The starting design is an 88-residue minibinder that lays its first helix across a largely helical face of the target, a bacterial RNA polymerase alpha subunit C-terminal domain-containing protein.

Target sequence: MKQSPKQTLRSCEKGHQYFKSSDCPVCPICESERKPQQGFLSLLSAPARRALENKGILTLEELSKFSIKEILNLHGFGKSSIPKLLSALEKENLAFKKDNE

Starting binder: QFLFAPSFKNLSPRLLEQIAEASWLLHVKDNPGKDVDQSEKGRNLFKESVLDQMLSYMEKNGLVKSKKQRRFFRMIKIYRRKLRKLNQ

A model of the two together, with the target as the first chain:
């Protein structure tokens, strides 16, 4: 859930301290650490981003359930998007699903 | 064309294989109905060339100095050797 800043000082379970103006319990520091999984969509072209969103792929964990071939077959997925996805997955110690065995 | 990202923090054999596979799939996509040899031999030869480019890039840019970089360099060489053996 993406939320506005809160106006009160808060602590999360990891010990991060932050200010927010909304009642959302999401720690922005934890959210920043997770941004590669969600924020990776912002690195893509609009067609590539829409293709993933239409497929229901909003997180890197969900992305890892697809093979490279399946992703490349999505309309609008160009050459420049694959290195960005590989880099994002690598940062989270994830990888695309293996094609066939 | 070069898919090797400079920010690989956790290069693994699995990820390296996926880089080579992605490079191959893009090569085929960029050359529809063309003279691309899509046999297993042709695919492996193309992947060898990608790995050669990675090794050359790392040497030319001095990306072989840290312990982590040398480990990546060795990992790439091992995978290239595997592909060469498959094509002999």
């Amino acid at each position: 859930m993406k939320q506005s800043p809160k106006q009160t000082l808060r602590s999360c379970e990891k010990g991060h301290q932050y200010f927010k103006s909304s009642d959302c319990p999401v720690c922005p520091i934890c959210e920043s650490e997770r941004k590669p999984q969600q924020g990776f969509l912002s690195l893509l072209s609009a067609p590539a981003r829409r293709a993933l969103e239409n497929k229901g792929i909003l997180t890197l964990e969900e992305l890892s359930k697809f093979s490279i071939k399946e992703i490349l077959n999505l309309h609008g997925f160009g050459k420049s998007s694959i290195p960005k996805l590989l880099s994002a997955l690598e940062k989270e110690n994830l990888a695309f699903k293996k094609d066939n065995e | 064309q070069f898919l090797f990202a400079p920010s690989f923090k956790n290069l693994s054999p699995r990820l390296l294989e996926q880089i080579a596979e992605a490079s191959w799939l893009l090569h085929v996509k960029d050359n529809p109905g063309k003279d691309v040899d899509q046999s297993e031999k042709g695919r492996n030869l193309f992947k060898e060339s990608v790995l050669d480019q990675m090794l050359s890039y790392m040497e030319k840019n001095g990306l072989v100095k840290s312990k982590k970089q040398r480990r990546f360099f060795r990992m790439i060489k091992i995978y290239r050797r595997k592909l060469r053996k498959l094509n002999q």

All structures, and all judgments of whether a mutation strengthens, weakens or preserves binding, are computed rather than measured.

Along the binder's first helix, R14 rests on target A95, and L15 on target L86 and E90. Binder Q18 lies against target I68, L86 and F96, hydrogen-bonding to the F96 backbone. Farther along, binder A22 and L25 cover target I68, while binder L26 meets target L72 and K79. Each variant is made from the template, meaning the best design so far, and compared with it.

Variant D30Q has a predicted affinity similar to the template's. Near the end of the first helix, D30 forms a salt bridge with target K79, which the neutral glutamine only grazes. The bridge seems to contribute little, and the template stays as it is.

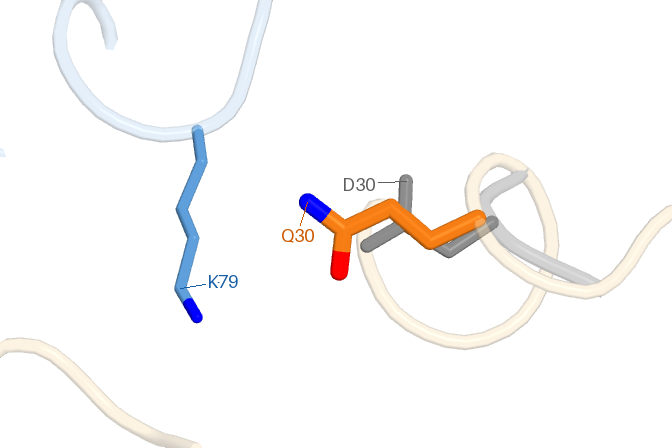
D30Q beside target K79, with the old side chain in gray, the new one in orange and the target residue in blue. Dashes in these pictures mark polar contacts in a single prediction; the text follows the consensus of the predictions, so the two can differ.

Mutation Q18W is classed as affinity-reducing in the prediction. Glutamine combines packing with a hydrogen bond to the target F96 backbone, whereas the tryptophan variant cannot be placed reliably. The bulky ring probably fits poorly and cannot reproduce that bond.

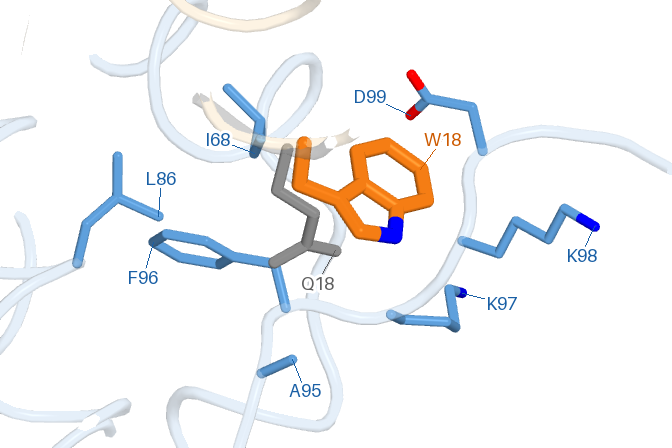
Q18W laid onto the template's pose, near target I68, L86, A95 and F96.

For E21K, predicted affinity shows no real departure from the template. Binder E21, on the first helix, sits near the like-charged target D99. Lysine makes salt bridges with target D99 and E101 and touches I68, while binder N10 gains contact with target E90. Such pairs may be worth little when water competes for them, and E21 is kept.

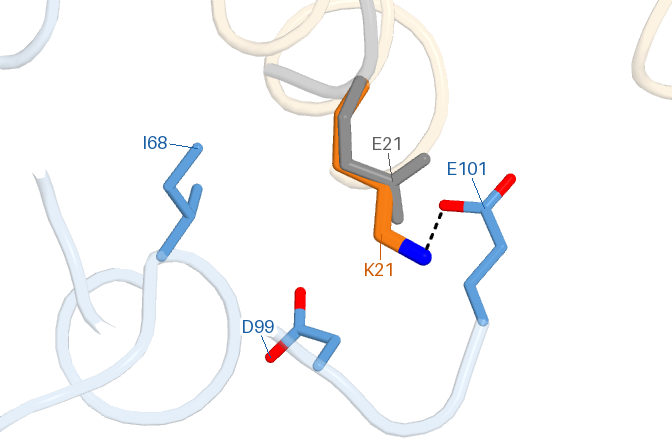
E21K with target I68, D99 and E101.

The computed result for R14L with D30N is essentially unaltered binding. Leucine keeps arginine's contact with target A95 and adds K98, while asparagine gives up the salt bridge to target K79. The two effects could be small or could cancel, and neither mutation is carried forward.

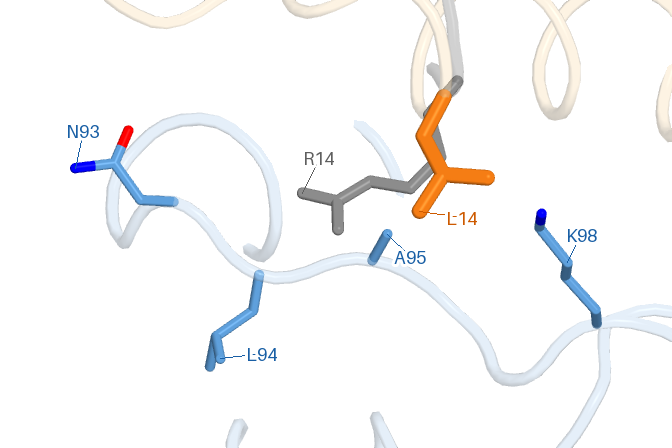
R14L with target N93, L94, A95 and K98.

With L26I, modelled target engagement is greatly improved, and this variant becomes the template. Both side chains lie against target L72 and K79, so the contacts alone do not explain the gain. Isoleucine branches closer to the backbone and may fit more snugly against L72 and the hydrocarbon stem of K79.

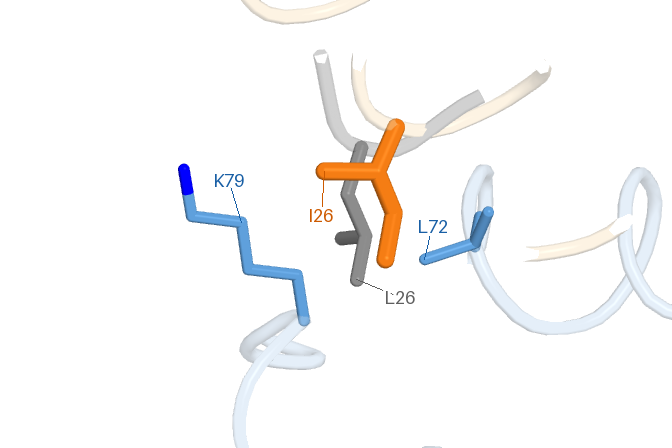
L26I with target L72 and K79.

Against the target, I26N is predicted to perform far worse than the template. Isoleucine's packing on target L72 and K79 gives way to a complex with no dependable arrangement. A small polar amide is probably a poor partner for this nonpolar patch.

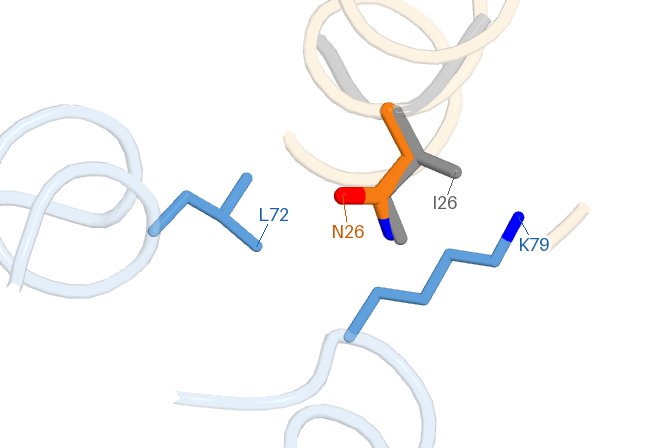
I26N laid onto the template's pose, beside target L72 and K79.

Variant R14S has a much lower predicted affinity than the template. Here binder R14 lies on target A95 and hydrogen-bonds to the N93 backbone, while serine holds no lasting contact. Since leucine is tolerated in the earlier double mutation, reaching the target may matter more than carrying a charge.

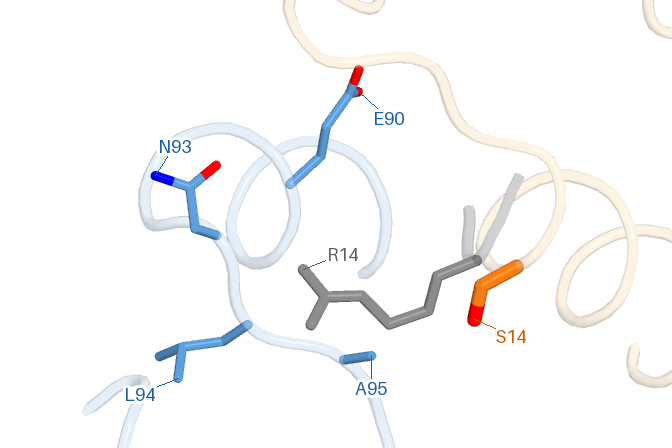
R14S with target E90, N93, L94 and A95.

Mutation Q18I is predicted to be strongly affinity-reducing. The template's glutamine touches target I68, A95 and F96 and bonds to the F96 backbone, but the variant finds no convincing placement. Isoleucine's side chain cannot form hydrogen bonds, and together with Q18W this suggests a need for a slender side chain with a polar tip.

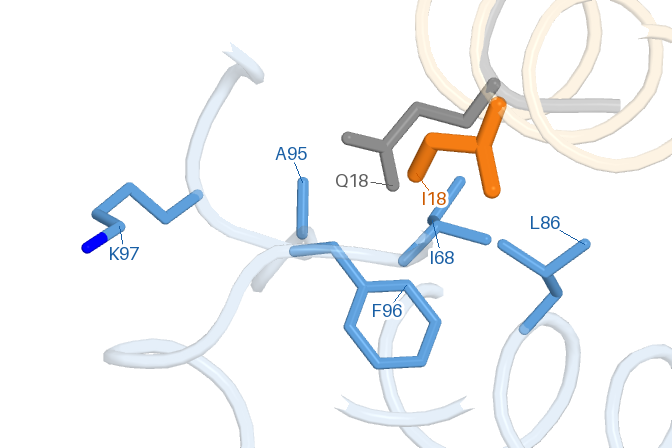
Q18I laid onto the template's pose, near target I68, L86, A95 and F96.

For L15K, predicted affinity declines steeply from the template. Leucine sits against target L86 and E90, and with lysine the binder's position becomes uncertain. Although E90 offers an opposite charge, burying a charged group beside L86 probably costs more than any pairing returns.

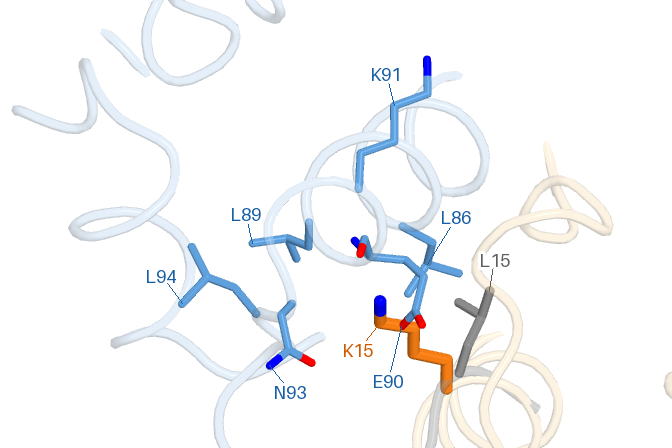
L15K laid onto the template's pose, near target L86, L89, E90 and L94.

The computed result for I26R is much weaker binding. The variant has no trustworthy pose to replace isoleucine's fit on target L72 and K79. Arginine is likely too long and polar here, and it brings a positive charge toward the target's lysine.

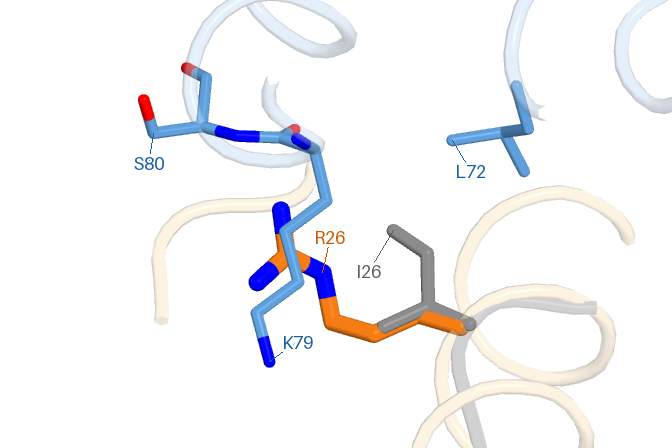
I26R laid onto the template's pose, beside target L72, K79 and S80.

With S12N, modelled engagement is reduced relative to the template. Binder S12, in the loop before the first helix, has no stable contact, and asparagine only brushes target N93. The pose shifts, with binder S7 hydrogen-bonding to target E90, and binder N10 to the backbones of target E90 and K91. These added bonds apparently do not make up for the altered seating.

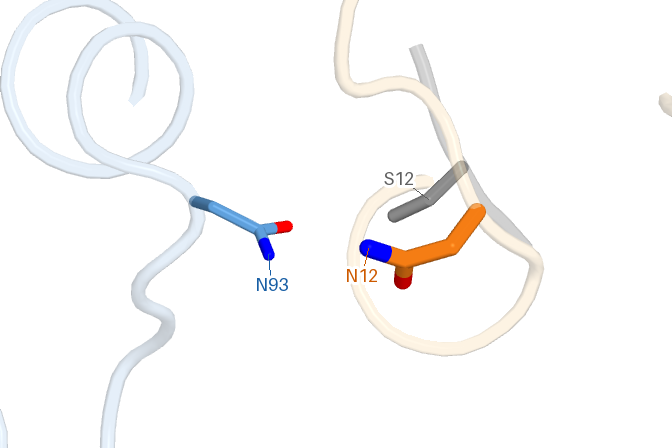
S12N near target N93, with the old binder laid onto the new pose.

The variant combining F4K and N10Y is predicted to perform better than the template, and replaces it. Both positions lie in the binder's opening loop. Neither residue at position 4 touches the target consistently, while position 10 trades a glancing contact with target E90 for packing against K91. This comparison alone cannot assign the gain to either mutation.

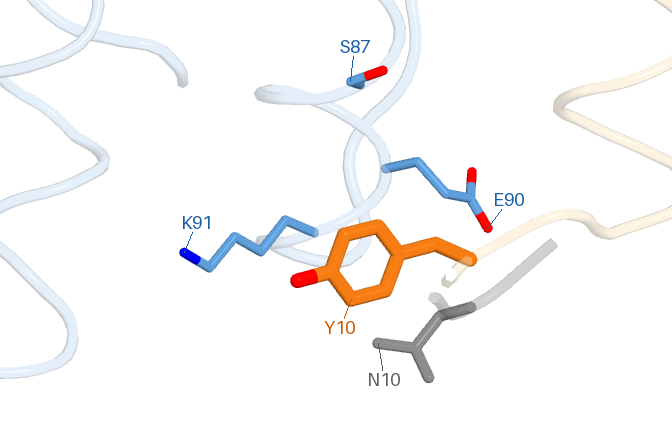
N10Y with target S87, E90 and K91.

Variant S7Q has about the same predicted affinity as the template. Neither serine nor glutamine makes a persistent target contact from this loop position, which fits the neutral result. S7 stays.

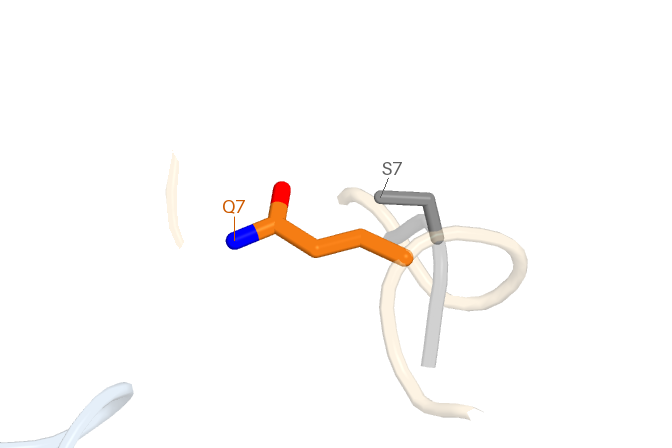
S7Q, with no target residue close enough to be drawn.

Mutation Y10N is classed as affinity-enhancing in the prediction and is carried forward. It gives up tyrosine's packing on target K91 and restores asparagine's faint touch on E90, so the contacts do not account for the gain. The new template differs from the L26I design only by F4K, which points to that mutation as the useful half of the earlier pair, although K4 has no steady partner on the target.

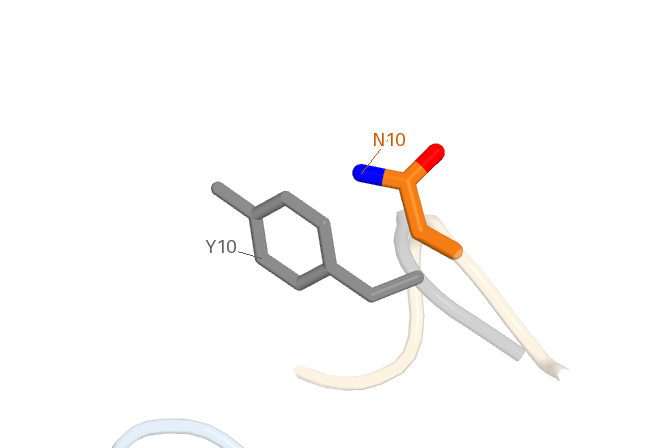
Y10N with the old binder laid onto the new pose and no target residue close enough to be drawn.

For I26L, predicted affinity declines from the template. Leucine still meets target L72 and K79, and binder L25 even gains contact with L72. The preference for isoleucine thus holds in a second background, again suggesting that side-chain shape matters here.

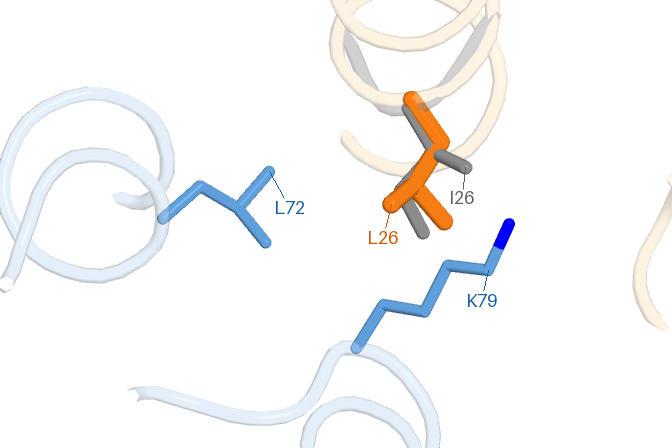
I26L with target L72 and K79.

The computed result for A22I is far weaker binding. Alanine's methyl group sits directly against target I68, and the isoleucine variant cannot be positioned with confidence. The helix probably runs too close to the target here to admit a larger, branched side chain.

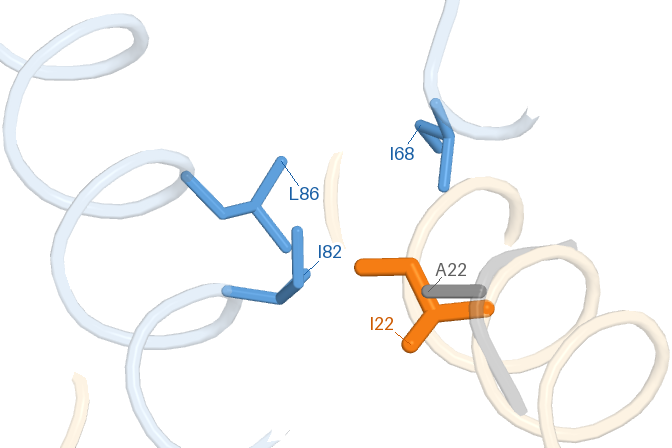
A22I with target I68, I82 and L86.

With W24Y, modelled engagement is comparable to the template's. Neither aromatic residue holds a contact with the target from this position on the first helix. Binder Q18 loses its packing on target I68 at no evident cost, and W24 is retained.

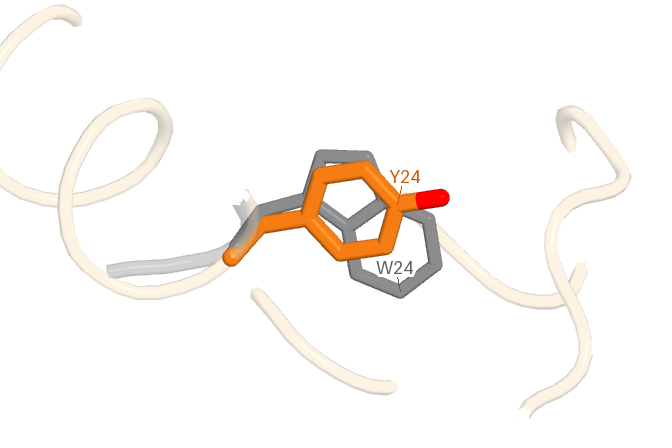
W24Y, with no target residue near enough to be shown.

Against the target, I26D is predicted to perform far worse than the template. Isoleucine's seat on target L72 and K79 gives way to an unsettled complex. Aspartate could in principle pair with K79, but it fares like asparagine and arginine, suggesting that this site calls for nonpolar packing over either charge.

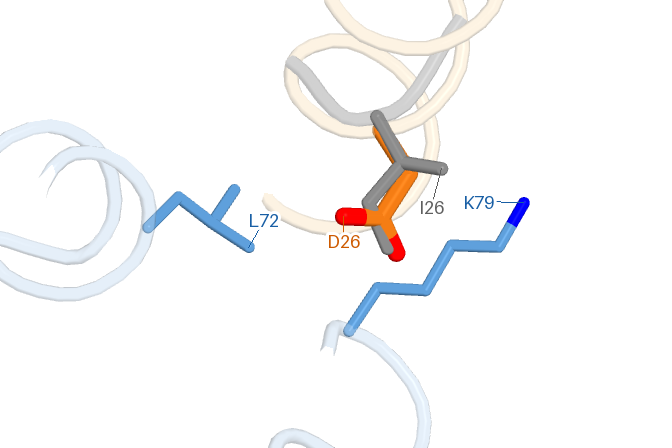
I26D laid onto the template's pose, beside target L72 and K79.

Variant L15M has a lower predicted affinity than the template. Methionine keeps leucine's contacts with target L86 and E90, so no lost partner explains the decline. Its nonpolar character may be why it costs less than lysine, while its flexible, unbranched chain may fill the site less well than leucine.

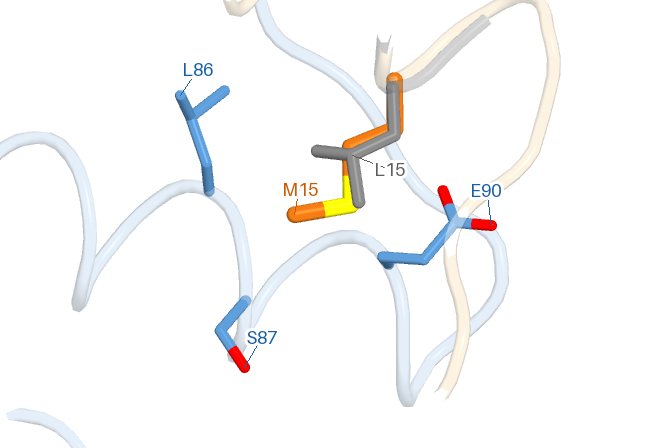
L15M with target L86, S87 and E90.

The best design overall is the template left by Y10N, which differs from the start by F4K and L26I. It is predicted to bind far better than the starting design, and its interface is modelled with confidence.

Final binder: QFLKAPSFKNLSPRLLEQIAEASWLIHVKDNPGKDVDQSEKGRNLFKESVLDQMLSYMEKNGLVKSKKQRRFFRMIKIYRRKLRKLNQ

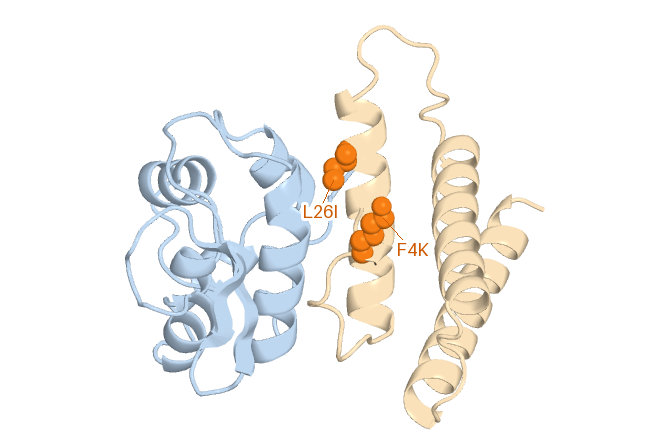
The whole final complex, with the target in pale blue, the binder in pale orange and the side chains changed by F4K and L26I as orange spheres.

For this target, the predictions favor a helix whose interface is carried by binder positions 14, 15, 18, 22 and 26. Position 26 does best with isoleucine against target L72 and K79, position 15 with leucine against target L86 and E90, and position 22 with a small alanine against target I68. Position 18 favors glutamine, which both packs and hydrogen-bonds to the target F96 backbone. Position 14 appears to need enough length to reach target A95, and in the final model its arginine also forms a salt bridge with target E90 and hydrogen bonds with N93 and the L94 backbone.

The binder's opening loop adds to this surface in the final model, with F2 and F8 against target P83, and S7 and S12 hydrogen-bonded to target S87 and E90 respectively. The predictions prefer lysine at binder position 4, asparagine at 10 and serine at 12, for reasons the contacts leave largely open, and they respond little to the mutations tried at 7, 21, 24 and 30, even where salt bridges are gained or lost. They argue against polar or charged side chains at 26, lysine or methionine at 15, added bulk at 22, hydrophobic replacements at 18 and a residue as short as serine at 14.